# Designing a nanobody against a dioxygenase ferredoxin

A methionine lies on a strand of this target with a leucine and an isoleucine nearby, forming a greasy patch bordered by acidic side chains and an arginine. The protein is the ferredoxin subunit of a naphthalene 1,2-dioxygenase system from Hyphomicrobiales, and the binder is a 119-residue nanobody. All structures and binding effects here come from a prediction model, and none is measured in a laboratory.

Target sequence: MADWVEACAVDDVEEEDVIRFDHGGRTFAVYRSPDDEFFATDGFCTHEKAHLADGLVMDDIIECPKHNGRFNYKTGQAKGAPVCVNLVTYPVKVAAGKVLIQIG

Starting nanobody: QVQLVESGGGLVQPGGSLRLSCAASGFILGDLYSYWVRQAPGKGPEWLSHMKRGSDRTKYTDSVKGRFTISRDNAKNTLYLQMNSLKPDDTAVYYCVANDVDNDLTDYWGQGTQVTVSS

Modelled complex:
Amino acid sequence: MADWVEACAVDDVEEEDVIRFDHGGRTFAVYRSPDDEFFATDGFCTHEKAHLADGLVMDDIIECPKHNGRFNYKTGQAKGAPVCVNLVTYPVKVAAGKVLIQIG
Amino acid sequence: QVQLVESGGGLVQPGGSLRLSCAASGFILGDLYSYWVRQAPGKGPEWLSHMKRGSDRTKYTDSVKGRFTISRDNAKNTLYLQMNSLKPDDTAVYYCVANDVDNDLTDYWGQGTQVTVSS
Repeated sequence: MADWVEACAVDDVEEEDVIRFDHGGRTFAVYRSPDDEFFATDGFCTHEKAHLADGLVMDDIIECPKHNGRFNYKTGQAKGAPVCVNLVTYPVKVAAGKVLIQIG
Repeated sequence: QVQLVESGGGLVQPGGSLRLSCAASGFILGDLYSYWVRQAPGKGPEWLSHMKRGSDRTKYTDSVKGRFTISRDNAKNTLYLQMNSLKPDDTAVYYCVANDVDNDLTDYWGQGTQVTVSS
């Protein structure tokens, strides 16, 4: 079983926003939905090496800052051109005011 | 029918200022996600700043943070971009964009307005 890693405090992410989290030479994006739920994906867009934490969160969508690529950050689903490869997502939980992600 | 019309572009010297306007019709601007995108010759689109639906929350890309200010006048149904301390690298066509996430992520784009920063 992969261990849970503390990514941030819940208040580190504004509602309907995203932050960068780096761990072990890898980079991730951590999202807070408008419904106050937390999600995590790989940090880089699958089309270009642009970091999704620099992008725009619109409801359940993350838009890549460089090429308008869009993904559902809850499922990782690519939402059309120019992107066609889904994001990897990671399990998330909130405990004691902290956001934890499960990295394998 | 949704329409966005940009205005306020032009030629300006380095260090100067411009204010872009984007008049929206056919929808309430504050109900959608609104943002400014620019496209310089030979480059892909670069979104600069956005304003969340239903709020005054804003976000800026690093290249314009501190120099550009997005705002919305709900009574006039108009989006603005105040651009200060302009640099030659800011030369581009500037587009107003509104996204309706509730309608299949439909984007509405204006025609664009040219901004040229040159001495």

Residues are numbered sequentially along each chain, without an antibody numbering scheme. Mutations are always in the binder. Each variant is built on and compared with the template, meaning the best design so far.

## 1. R53N

Binder Arg53, in CDR2, only grazes target Asp59. Is R53N predicted to weaken or strengthen binding?

Result: It weakens predicted binding, and the template stays. Asn53 just brushes target Glu16, while binder Arg57 gains a salt bridge to target Asp17. Losing a positive charge near an acidic surface may outweigh that gain.

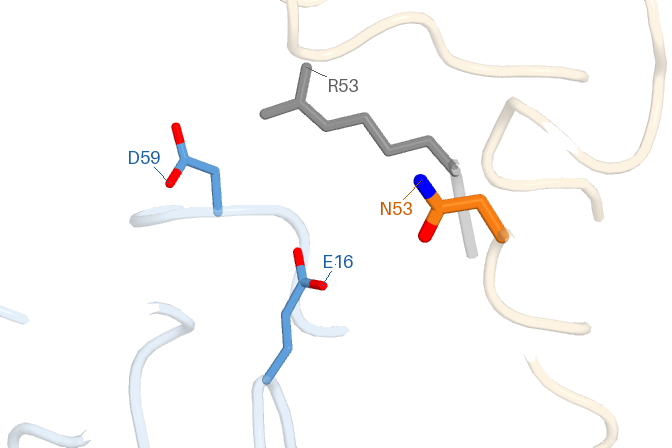
R53N is shown with target Glu16 and Asp59, with the old side chain gray, the new one orange and target residues blue. Only one of the repeated predictions is pictured each time, with dashes for its possible hydrogen bonds; only those that persist from model to model count as bonds in the text.

## 2. Y33E, Y35F, R57A, L105F

In CDR1, Tyr33 lies against target Glu16 and Met58 and hydrogen-bonds to Glu16 and the Asp59 backbone. Tyr35 rests on target Leu56 and hydrogen-bonds to Glu63 and Arg70. Arg57 (CDR2) bonds to the target's Glu15 backbone, and Leu105 (CDR3) touches target Ile61 and makes a backbone hydrogen bond with Arg70. Does this variant lose or gain predicted affinity?

Result: It loses a great deal of predicted affinity and is dropped. The model cannot place it reliably. Glu33 could repel the nearby acids, but no single mutation can be blamed.

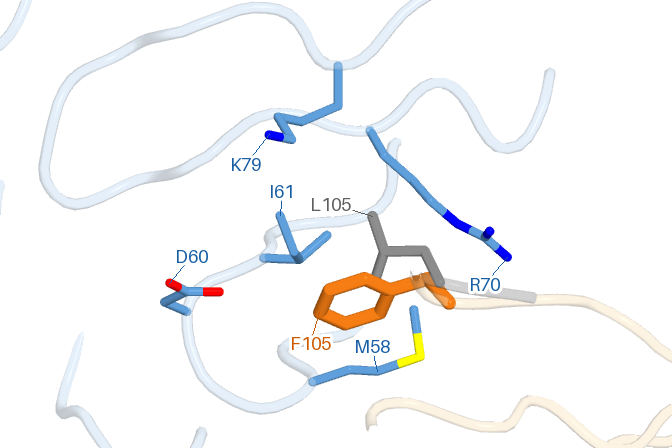
L105F is shown with target Met58, Ile61, Arg70 and Lys79.

## 3. Y33R

Binder Tyr33 spans target Glu16, Met58 and the Asp59 backbone. Is Y33R alone predicted to be beneficial, detrimental or neutral?

Result: Highly detrimental in the model, with no dependable docking, so Tyr33 stays. A positive charge seems insufficient even between acids. The tyrosine probably fits because it combines a flat packing surface with a hydrogen-bonding hydroxyl.

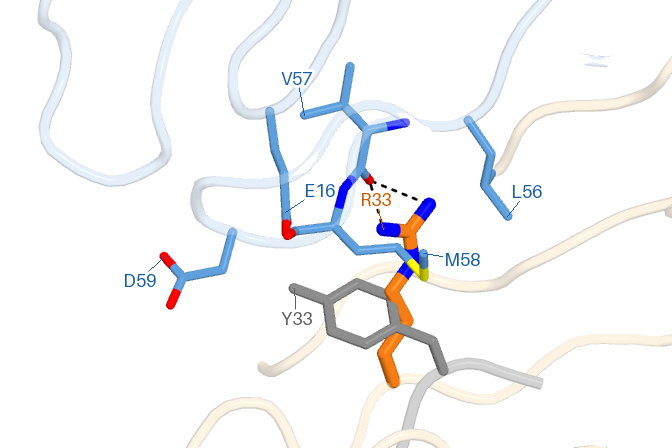
Y33R is shown with target Glu16, Met58 and Asp59.

## 4. N99Y

Binder Asn99, in CDR3, sits against target Met58. With N99Y, is predicted binding stronger or weaker?

Result: Neither; the prediction is about equal, and the template stands. Tyr99 reaches target Met58, Ile61 and Arg70, and binder Tyr35 and Val101 add contacts. However, binder Leu105 loses its hold on Ile61 and Arg70, so the gains and losses may cancel.

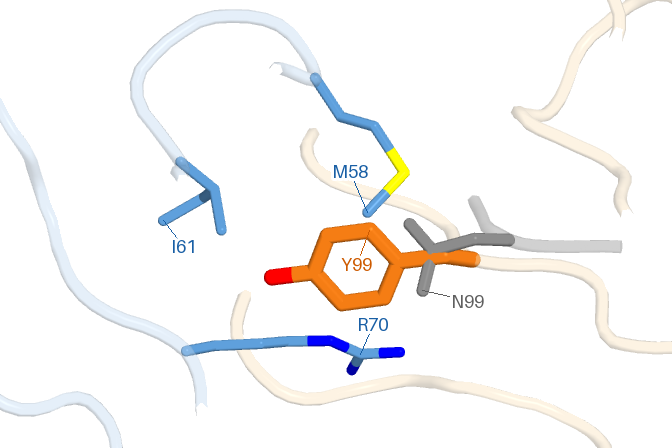
N99Y is shown with target Met58, Ile61 and Arg70.

## 5. K59R, N99I

Binder Lys59, in CDR2, forms a salt bridge with target Asp17 and a hydrogen bond to the Gly55 backbone. Asn99 touches target Met58. Do these mutations weaken or strengthen modelled binding?

Result: They strengthen it in the model, and this variant becomes the template. Arg59 keeps the Asp17 bridge and now bonds to the target's Glu15 backbone. Ile99 contacts target Met58 and Arg70, while binder Val101 leaves Met58. Isoleucine plausibly suits the greasy methionine, though either mutation could be responsible.

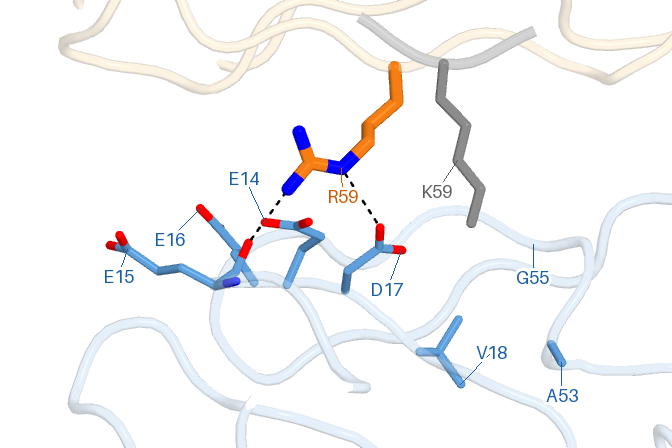
K59R is shown with target Glu15, Asp17 and Gly55.

## 6. Y33V, Y35A, R57Y, D107N

Binder Tyr33 engages target Glu16, Met58 and Asp59, and Tyr35 engages Leu56 and Glu63. Binder Arg57 contacts target Glu15 and pairs with Glu16, while Asp107 (CDR3) pairs with target Arg70. Is affinity expected to fall or rise?

Result: Predicted affinity falls sharply, no trustworthy complex emerges, and the variant is discarded. Shrinking both tyrosines while removing salt-bridging charges probably leaves too little to anchor the binder.

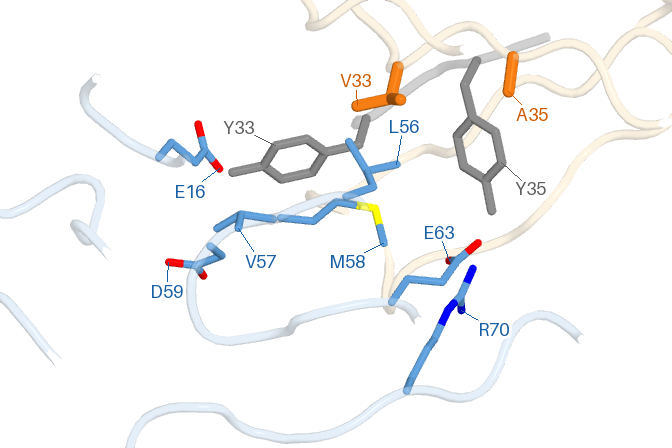
Y33V and Y35A are shown with target Glu16, Leu56, Met58 and Glu63.

## 7. Y33Q, R53V

Binder Tyr33 lies across target Glu16, Met58 and Asp59. In this template, Arg53 forms a salt bridge with that same Asp59. Which label fits the prediction: beneficial, detrimental or neutral?

Result: Strongly detrimental, by prediction, and the template is unchanged. The binder's placement is uncertain. Glutamine can hydrogen-bond but lacks a ring, and valine cannot pair with an acid, so both losses may contribute.

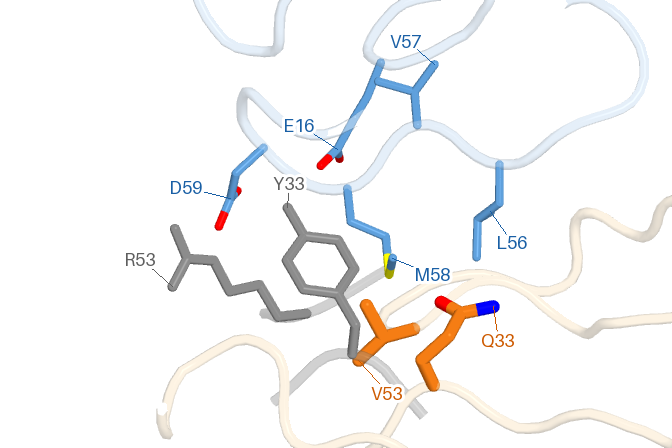
Y33Q and R53V are shown with target Glu16, Met58 and Asp59.

## 8. Y33R, R59H

Binder Tyr33 contacts target Glu16, Met58 and Asp59, while binder Arg59 pairs with target Asp17 and bonds to the Glu15 backbone. Is computed binding stronger or weaker?

Result: Computed binding is much weaker, with no settled orientation, and neither mutation is kept. Y33R is damaging alone in variant 3, so this says little about histidine at position 59.

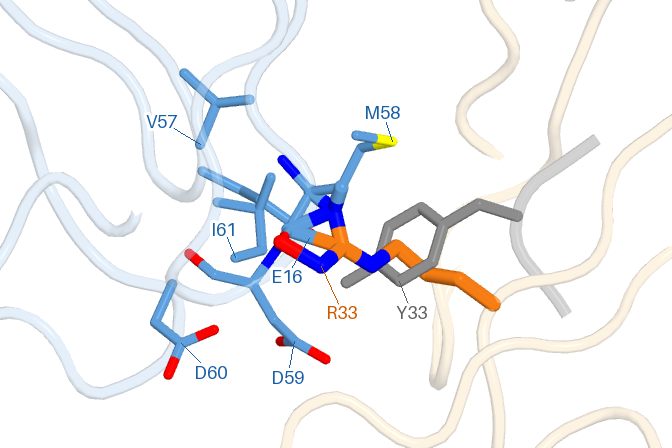
Y33R is shown with target Glu16, Met58 and Asp59.

## 9. Y35R

Binder Tyr35 rests on target Leu56 and hydrogen-bonds to Glu63. Is Y35R expected to weaken or strengthen binding?

Result: It strengthens predicted binding and enters the template. Arg35 forms a salt bridge with target Glu63, which apparently outweighs sitting near the positive target Arg70. Binder His50 gains contact with target Met58, and Arg59 with Leu56 and the Gly55 backbone. Binder Ile99 lets go of Arg70, and Trp47 loses a hydrogen bond to the target's Asp54 backbone.

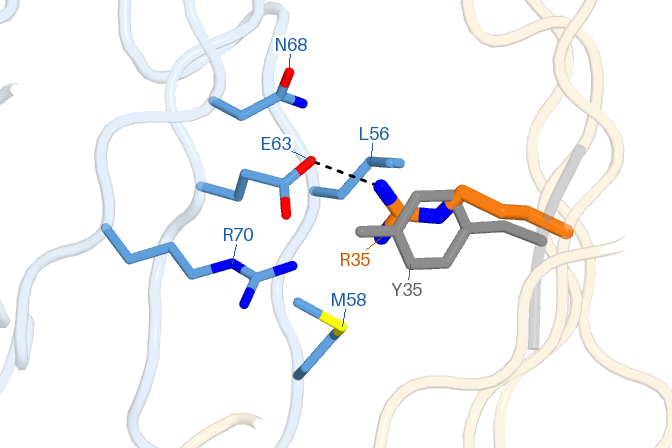
Y35R is shown with target Leu56, Glu63 and Arg70.

## 10. R57L, D107L

Binder Arg57 pairs with target Glu16 and bonds to the Glu15 backbone. Asp107 pairs with target Arg70. Does the variant lose or gain modelled affinity?

Result: It loses modelled affinity and is set aside. Leu57 merely skims target Glu15, and Leu107 merely skims Arg70. Hydrocarbon side chains probably suit these charged partners poorly, although the share of each mutation is unknown.

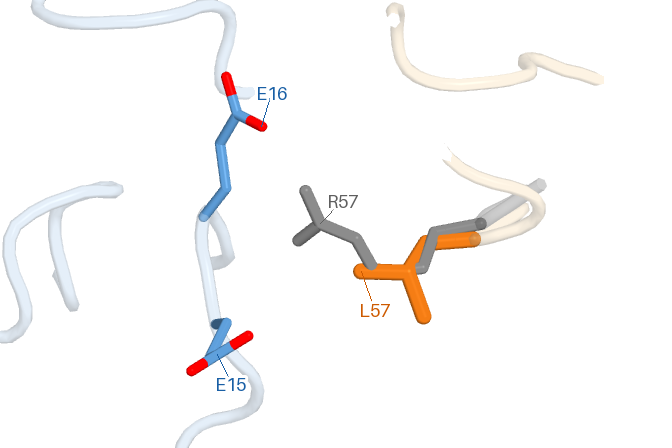
R57L is shown with target Glu15 and Glu16.

## 11. Y33R, R35G, R57S, D107V

Binder Tyr33 covers target Glu16 and Met58. Binder Arg35, Arg57 and Asp107 form salt bridges with target Glu63, Glu16 and Arg70, respectively. Is this combination predicted to be beneficial, detrimental or neutral?

Result: Severely detrimental in the prediction, so the template holds. The binder shifts, bringing framework Pro45, Glu46 and Trp47 to target His67, Lys66 and Glu63. Arg33 bonds to the target's Val57 backbone and Ser57 to target Glu14, while Gly35 has no lasting contact and Val107 hardly reaches Arg70. These new contacts apparently cannot replace the ring and salt bridges.

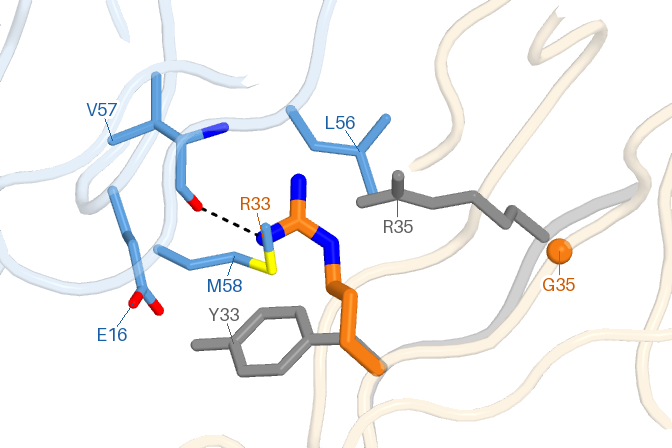
Y33R and R35G are shown with target Glu16, Leu56, Val57 and Met58, with the old binder laid onto the new pose.

## 12. V101M

Binder Val101, in CDR3, again touches target Met58 in this template. Does V101M make predicted binding stronger or weaker?

Result: Weaker in the model, so valine stays. Met101 keeps the Met58 contact and adds target Ile61, and binder Asp102 no longer sits close to the like-charged target Asp59. These changes look helpful and do not explain the result.

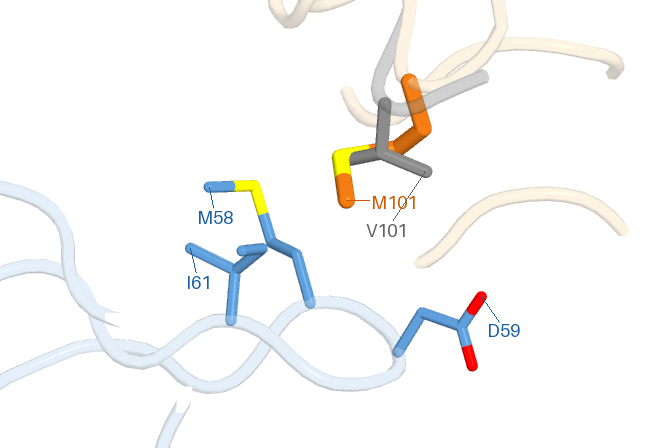
V101M is shown with target Met58, Asp59 and Ile61.

## 13. S34T, K52H, R57K, R59K

Binder Ser34 (CDR1) has no consistent target contact. Lys52 (CDR2) lies against target Glu16 and bonds to the Glu16 and Val57 backbones. Arg57 engages target Glu15 and Glu16, and Arg59 engages Asp17, Gly55 and Leu56. Do these mutations weaken or strengthen computed binding?

Result: They strengthen computed binding, and all are carried forward. His52 rests on target Glu16 and hydrogen-bonds to it. Lys57 forms salt bridges with target Glu14 and Asp17, Lys59 retains Asp17 and Leu56, and Thr34 still has no regular partner. The group may match the acidic stretch better, but no mutation is tested alone.

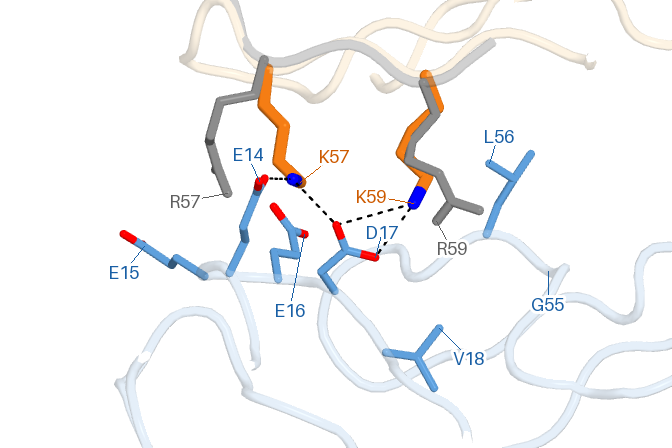
R59K and R57K are shown with target Glu14, Glu16, Asp17 and Leu56.

## 14. R35I, H50W, H52Y, K57Y

Binder Arg35 pairs with target Glu63, and His50 (CDR2) lies on Leu56 and Met58. His52 engages target Glu16, and Lys57 pairs with Glu14 and Asp17. Is affinity predicted to be lost or gained?

Result: Much predicted affinity is lost, and the template remains. Ile35 and Trp50 both touch target Leu56, but position 50 loses Met58. Tyr52 contacts target Glu16, while Tyr57 lies on Glu14 and hydrogen-bonds to Asp17. Neutral contacts seem a poor exchange for salt bridges here, though the added bulk may also matter.

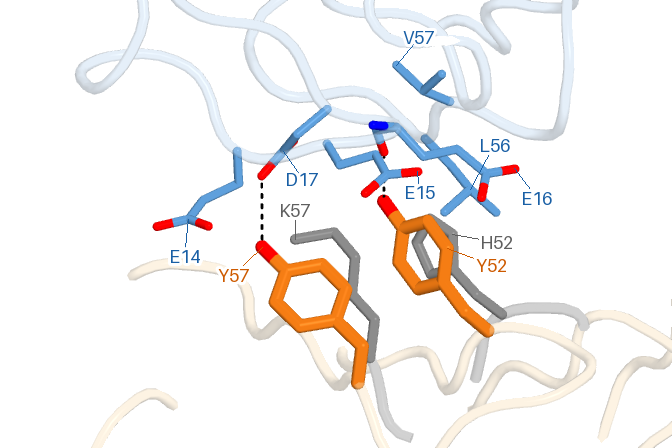
K57Y and H52Y are shown with target Glu14, Glu16 and Asp17.

## 15. Y33L, D102T

Binder Tyr33 rests on target Glu16 and Met58, hydrogen-bonding to Glu16 and the Asp59 backbone. Asp102 (CDR3) sits near the like-charged target Asp59. Is the modelled effect beneficial, detrimental or neutral?

Result: Very detrimental in the model, and both mutations are dropped. Leu33 contacts target Leu56 and Met58 without hydrogen bonds, Thr102 has no stable contact, and binder Lys57 loses target Asp17. Losing the tyrosine probably outweighs any relief from repulsion, though neither mutation is isolated.

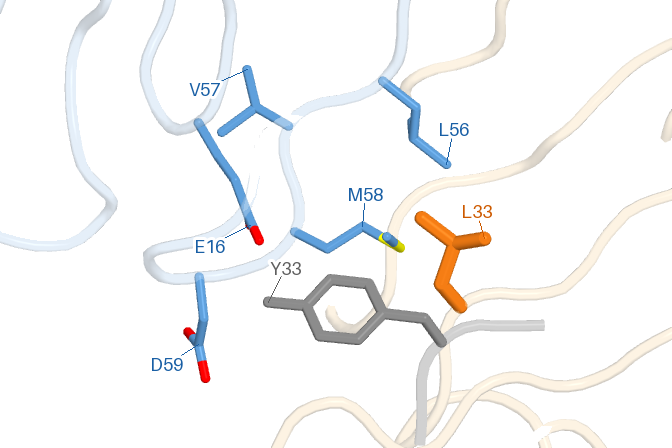
Y33L is shown with target Glu16, Leu56, Met58 and Asp59.

## 16. G30N, T58K

Neither binder Gly30 (CDR1) nor binder Thr58 (CDR2) touches the target consistently. Is this variant's expected binding stronger or weaker?

Result: Neither; predicted binding is about equal, and the template is retained. Asn30 and Lys58 also stay clear of the target. Extra positive charge seems to offer little without an acid within reach.

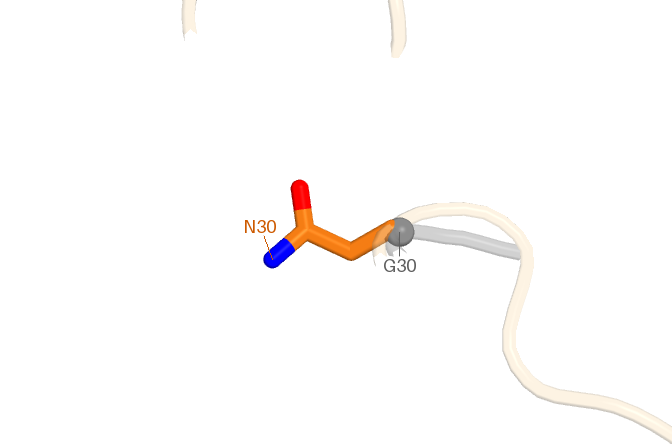
G30N is shown, with no target residue close enough to be drawn.

## 17. Y33G, R35G, L105W, D107A

Binder Tyr33 engages target Glu16, Met58 and Asp59, and Arg35 pairs with Glu63. Leu105 lies against target Ile61, Arg70 and Lys79, and Asp107 pairs with Arg70. Are these mutations predicted to weaken or strengthen binding?

Result: They greatly weaken predicted binding, yield no credible complex and are not kept. The glycines and alanine remove anchoring side chains, and tryptophan may crowd its site, but the effects cannot be separated.

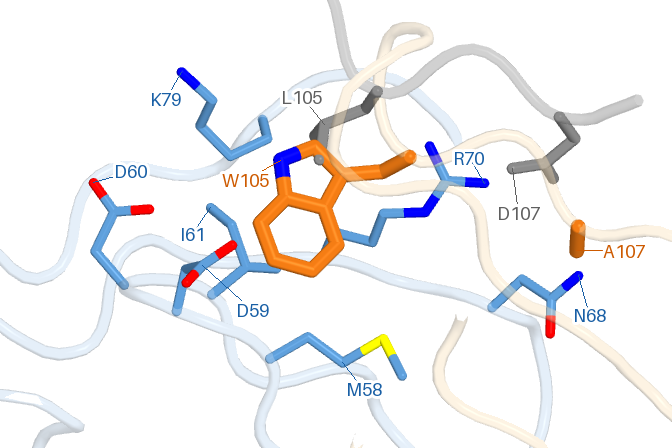
L105W and D107A are shown with target Ile61, Arg70 and Lys79.

## The overall best design

Variant 13 is the best design, with a confidently modelled interface and far better predicted binding than the start. It carries S34T, Y35R, K52H, R57K and N99I, with position 59 back at lysine.

Final nanobody: QVQLVESGGGLVQPGGSLRLSCAASGFILGDLYTRWVRQAPGKGPEWLSHMHRGSDKTKYTDSVKGRFTISRDNAKNTLYLQMNSLKPDDTAVYYCVAIDVDNDLTDYWGQGTQVTVSS

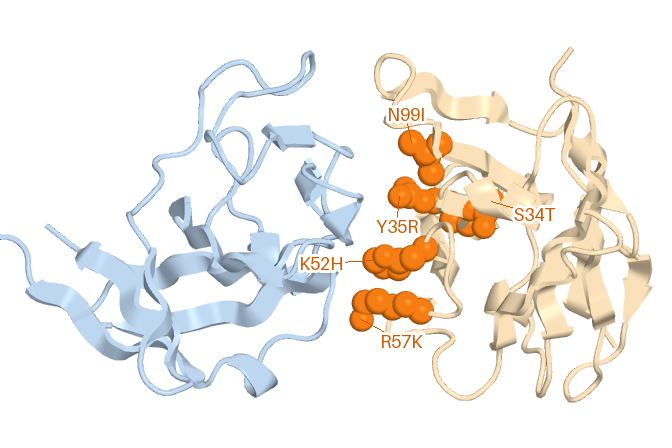
The final complex is shown with the target pale blue, the binder pale orange and the side chains that differ from the start as orange spheres.

## What this target wants from a binder

The predictions favor tyrosine at binder position 33, where a ring covers target Met58 and a hydroxyl can bond to the polar groups around Glu16 and Asp59. Every variant replacing it fares far worse, although only arginine is tested alone.

They also favor charges placed directly against their partners. Binder Arg35 pairs with target Glu63, the clearest single gain. Arg53 meets target Asp59, Lys57 meets Glu14 and Asp17, and lysine or arginine at 59 meets Asp17. Binder Asp107 supplies the opposite charge for target Arg70, while His52 hydrogen-bonds to target Glu16.

On the greasy patch, the favored design uses moderately sized side chains: binder His50 and Ile99 against target Met58, and Leu105 against Ile61. Framework Trp47 joins His50 on target Leu56.

The predictions argue against replacing Tyr33, trading salt bridges for neutral side chains, or enlarging CDR3 residues simply to add contact, since Tyr99 brings no gain and Met101 brings a loss.